# Shaping a minibinder for a DUF2200 protein

The starting design is an 81-residue minibinder that rests its second and third helices against a DUF2200 domain-containing protein from the Terrabacteria group.

Target sequence: MGDDLSSVFKKVTRKGRTKEELAEVICWLTQLDTTELEQTITSTQTLAEFFAKIKLNPKANLIKGKVCGIQVEVLADPFLRKVRYLDKLVDELAQGKPMAKVLRT

Starting design: MSFPERLRRTAERLRRNGFPDLAMILEGYYEGYKNGEIGDDPGEEYLIYRDLSIILNNDLPEEDKRFVRELRDEMYRKLHQ

Modelled complex:
């Protein structure tokens, strides 16, 4: 988990977004609090183990569109879809979208 | 054969062998390369590397694993240049 999240932090900070904004997005998606997120960052668990334990925000199904050529809403596998949801939100942050647009309310 | 073309060929194998969601991942990256949406950006190369690693954690036929592993190892080398 640490290497994966470190690479995501670098992607958004290169585009002028803050790690606090990314943390807010991840917490919104995963329903973790900041303590749980910090434990996840330092953990040795895999992405598969992590997403198997969590229930995503129910509004995650409002996340639509493409990231890296993949239409998020067409994937049938729940694990792959959860990964794509995270990727889509990170891409929106990197593109400069306001937090109010990134977080589905 | 180019890296994007090897992605496409590997996706065809995965689809034939019953892994359509995994094939869609590689097909998406192939289209991204073809359309110029993906280049040599480390952020994009990391995502491809991560997804190839996810694909390898599936119960694939050994021939398919070999194709996927070659792609992943190439991305690994690019990321660690």

Binder helix 2 lies along the target's loop residues C68, I70 and L75 to D77, and reaches L80. Helix 3 meets the target's helices, forming salt bridges with R84 and D87. All structures and outcomes here are computer predictions, with nothing measured. Each round compares one swap in the binder with the parent sequence, the best design up to then.

## The face of helix 3

Problem: What is the expected effect of R to Q at position 50?

Solution: Binding is likely much impaired. Binder R50 forms a salt bridge with target D87 and leans on target L47. Neutral glutamine cannot supply that charge pairing, which may be why the variant has no reliable placement.

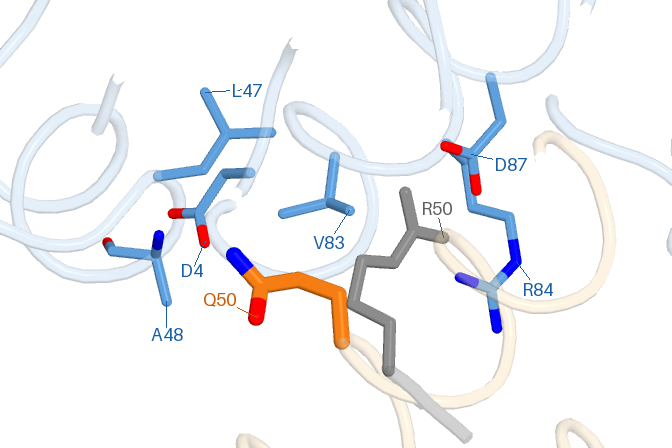
R to Q at position 50 near target L47, R84 and D87, with the old side chain gray, the new one orange and target residues blue. The close-ups each come from a single predicted structure, whose polar contacts are dashed; only those that persist from model to model count as bonds in the text.

Problem: Does L to H at position 47 enhance affinity?

Solution: No, predicted affinity is greatly diminished. The binder's leucine only grazes target K11, C68 and D87, yet histidine leaves the docking uncertain. A rigid polar ring may fit poorly here.

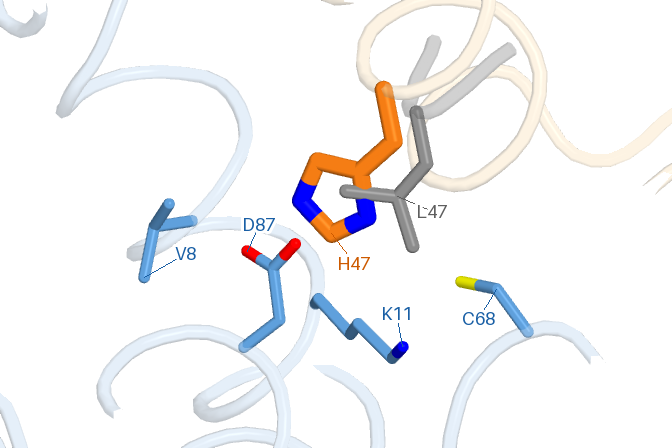
L to H at position 47, with target K11, C68 and D87.

Problem: Which binds more strongly, the parent sequence or Y to L at position 46?

Solution: Neither; they look equivalent in the model, so the parent stays. Leucine keeps tyrosine's contact with target S7 but loses its hydrogen bond to D4, suggesting that bond is dispensable.

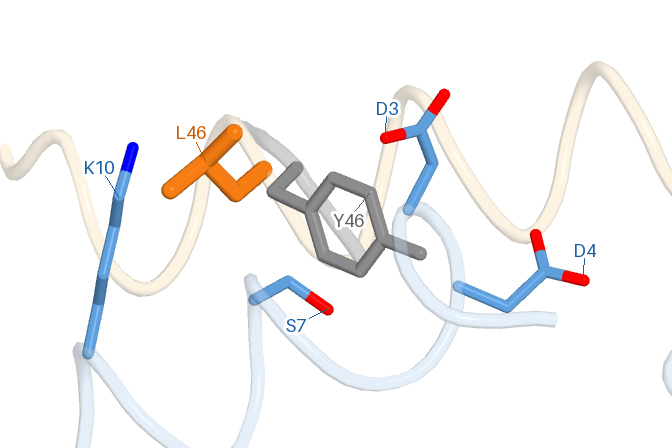
Y to L at position 46, with target D4 and S7.

Problem: How does I to V at position 54 change affinity?

Solution: It probably lowers it sharply. Isoleucine rests against target F79, while the valine variant finds no dependable position. Being one carbon shorter may leave this hydrophobic contact underfilled.

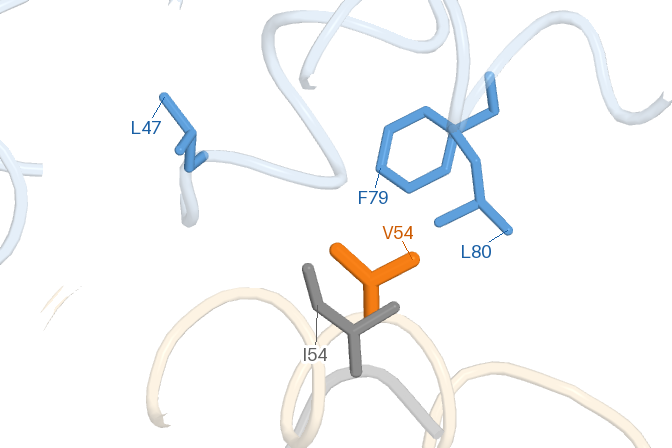
I to V at position 54, with target F79 and L80.

## The start of helix 2

Problem: Does L to V at position 22 make a stronger binder, a weaker one, or no change?

Solution: A much weaker binder is predicted, with no clear docking arrangement. Leucine only brushes target L80, so contacts explain little. Valine's lower helix propensity could matter.

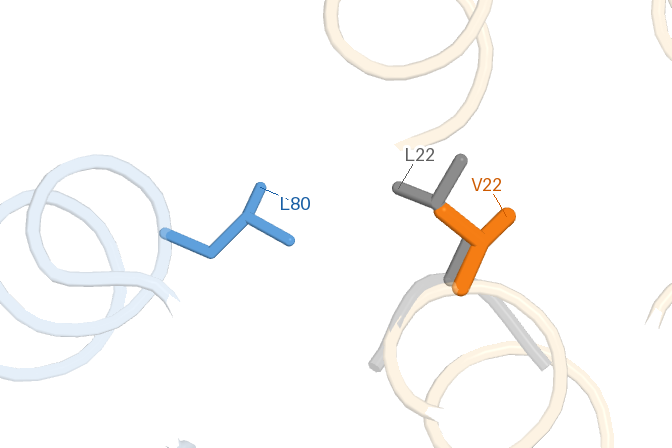
L to V at position 22, with target L80.

Problem: Would D to L at position 21 be a gain or a loss?

Solution: A large predicted loss. Binder D21 hydrogen-bonds to the backbone of target A76 and D77, despite the nearby negative charge of D77. Leucine's side chain cannot make those bonds, and the modelled complex becomes unreliable.

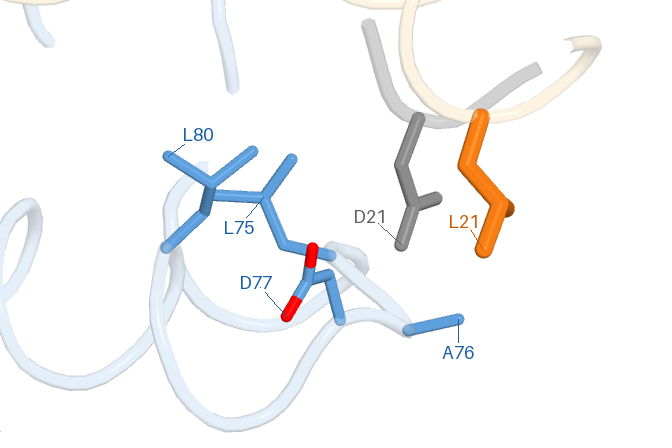
D to L at position 21, with target A76 and D77.

Problem: What outcome is expected from D to Y at position 21?

Solution: Binding is likely much impaired, again without a trustworthy placement. Tyrosine can hydrogen-bond, but its hydroxyl sits beyond a bulky ring. Both swaps suggest that the target's backbone needs a short acceptor here.

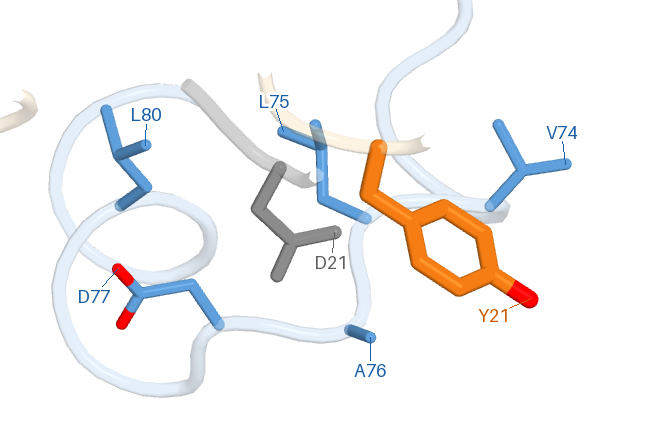
D to Y at position 21, with target L75, A76 and D77.

Problem: Does M to L at position 24 enhance affinity?

Solution: Yes, predicted affinity is enhanced, and this becomes the parent sequence. Both residues lie against target L75, where the less flexible leucine may fit more snugly. The close approach of like charges between binder D21 and target D77 also disappears in this model.

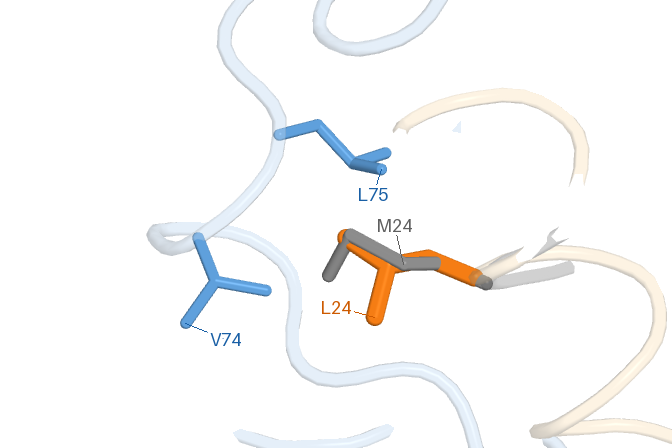
M to L at position 24, with target V74 and L75.

## Around target D87 and the C68 loop

Problem: Which binds more strongly, the parent sequence or R to D at position 50?

Solution: The parent, by a wide predicted margin. Aspartate replaces arginine's salt bridge to target D87 with a like charge. Repulsion may explain why the variant cannot be placed with confidence.

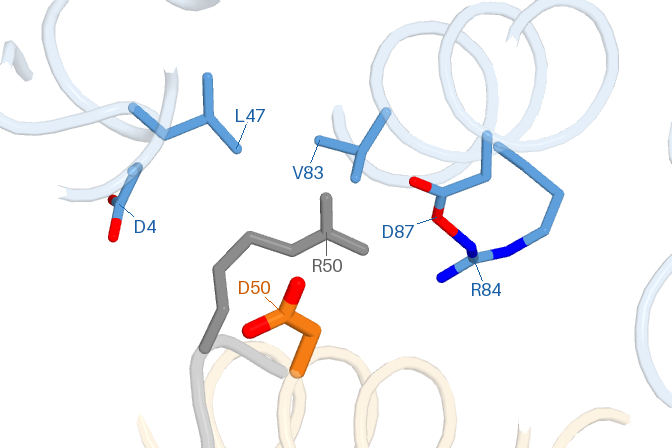
R to D at position 50, with target R84 and D87.

Problem: How does Y to L at position 29 change affinity?

Solution: It probably lowers it greatly. In the parent, tyrosine covers target C68 and I70; with leucine, no convincing complex emerges. This loop may need a broad, flat ring against it.

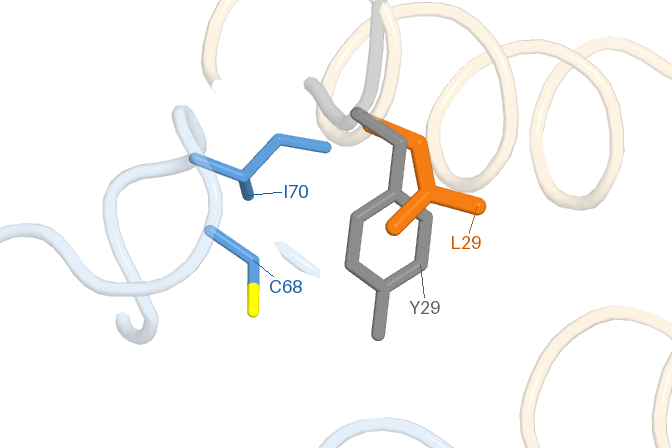
Y to L at position 29, with target C68 and I70.

Problem: Does G to D at position 32 make a stronger binder, a weaker one, or no change?

Solution: A stronger binder is predicted, and the swap is kept. Glycine has no lasting target contact, whereas aspartate hydrogen-bonds to the backbone of target G69. That bond seems to outweigh binder I25 and Y29 losing touch with target I70.

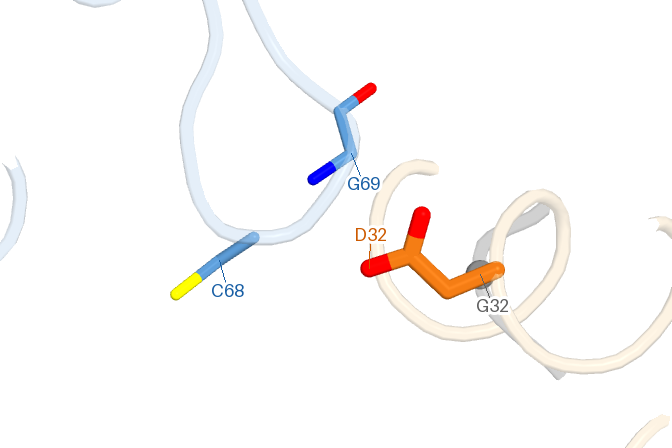
G to D at position 32, with target C68 and G69.

Problem: Would R to K at position 50 be a gain or a loss?

Solution: A large predicted loss, with the docking left in doubt. Lysine retains the positive charge, so charge alone seems insufficient. All three replacements lack arginine's reach and its flat guanidinium group, which suits the carboxylate of target D87.

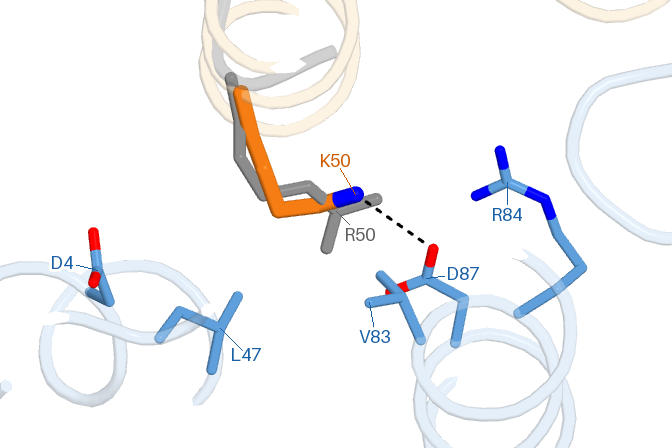
R to K at position 50, with target R84 and D87.

Problem: What is the expected effect of Y to F at position 29?

Solution: Binding is likely improved, and the swap joins the parent sequence. Phenylalanine keeps the contact with target C68, while binder I25 shifts from target L80 to L75. Alongside the leucine result, this suggests the ring matters and the hydroxyl is a mild burden.

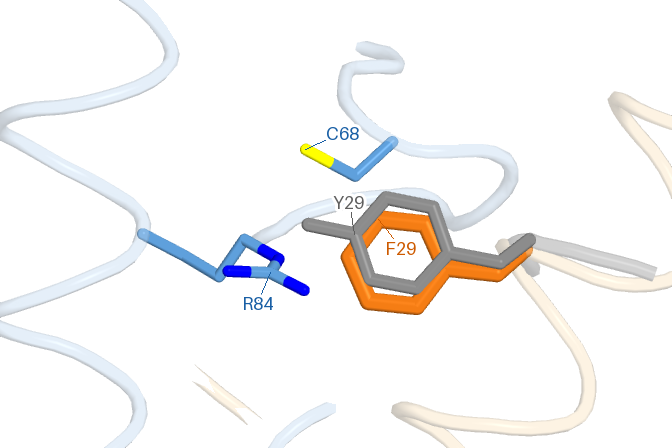
Y to F at position 29, with target C68 and R84.

## The binder's loop and the start of helix 3

Problem: Does D to L at position 41 enhance affinity?

Solution: No, predicted affinity is comparable, so aspartate stays. Neither residue makes a consistent target contact from this loop, which fits the lack of change.

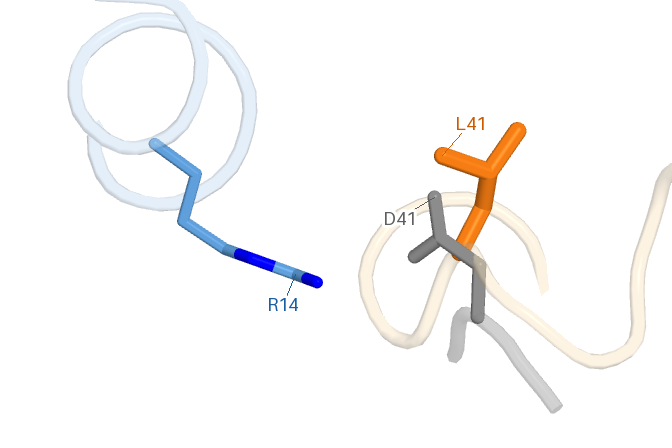
D to L at position 41, with target R14.

Problem: Which binds more strongly, the parent sequence or G to Y at position 43?

Solution: The variant appears stronger in the model and becomes the parent. Where glycine makes no steady contact, tyrosine lies across target S7, V8 and K11. Binder D41 also gains salt bridges with target K11 and R14, and binder I54 meets target A48, so the benefit may extend beyond the ring itself.

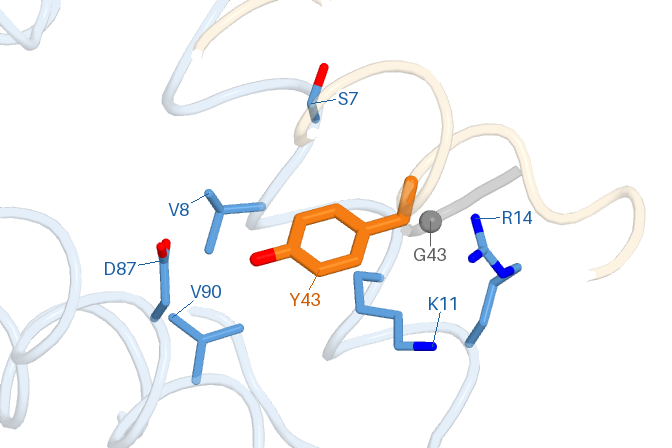
G to Y at position 43, with target S7, V8, K11 and R14.

Problem: How does L to K at position 47 change affinity?

Solution: It probably leaves it unchanged, and leucine stays. Lysine turns a faint touch on target C68 into a fuller contact. Binder D32 also meets C68, and binder Y43 trades target S7 for V90, with no net benefit. Unlike histidine, lysine has a flexible hydrocarbon stem that may stand in for leucine.

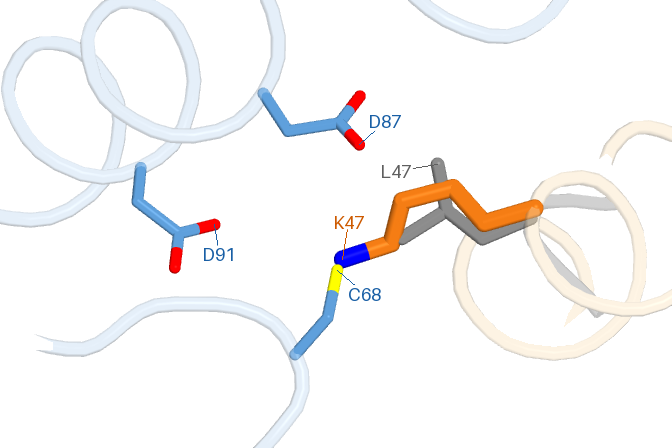
L to K at position 47, with target C68 and D87.

## The whole interface

The best design carries four swaps: M to L at position 24, Y to F at position 29, G to D at position 32 and G to Y at position 43. It is predicted to bind far better than the start, with a confidently modelled interface.

Final design: MSFPERLRRTAERLRRNGFPDLALILEGFYEDYKNGEIGDDPYEEYLIYRDLSIILNNDLPEEDKRFVRELRDEMYRKLHQ

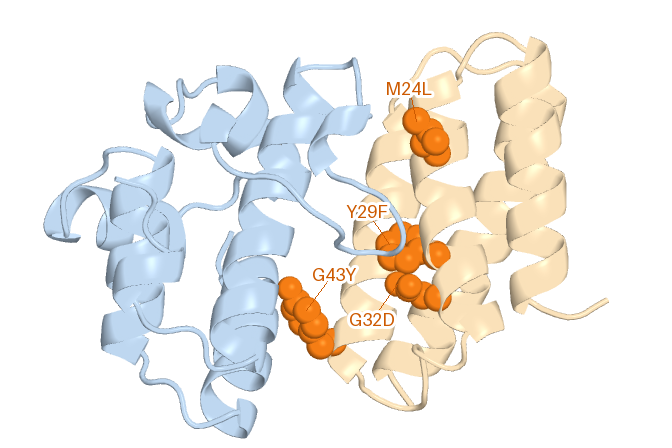
The final complex, with the target pale blue, the binder pale orange and side chains that differ from the start as orange spheres.

On helix 2, the predictions favor short hydrogen-bond acceptors facing the target's loop backbone: binder D21 for target A76 and D77, and binder D32 for target G69. D21 is favored even though it again sits close to the charge of D77 in the final model. Between them, they favor hydrophobic side chains: binder L22 against target L80, L24 and I25 against target L75, and the ring of F29 against target C68.

On helix 3, they favor arginine at position 50 for target D87, isoleucine at 54 for target A48, F79 and V83, and tyrosine at 43 for target S7, V8 and K11. Binder D51 pairs with target R84, though it is never varied. Binder D41 pairs with target K11 and R14, but is tested only before those bridges form. Position 46 tolerates leucine, and position 47 tolerates lysine.

The predictions argue against glutamine, aspartate or lysine at binder position 50, bulky replacements at 21, valine at 22 or 54, leucine at 29 and histidine at 47.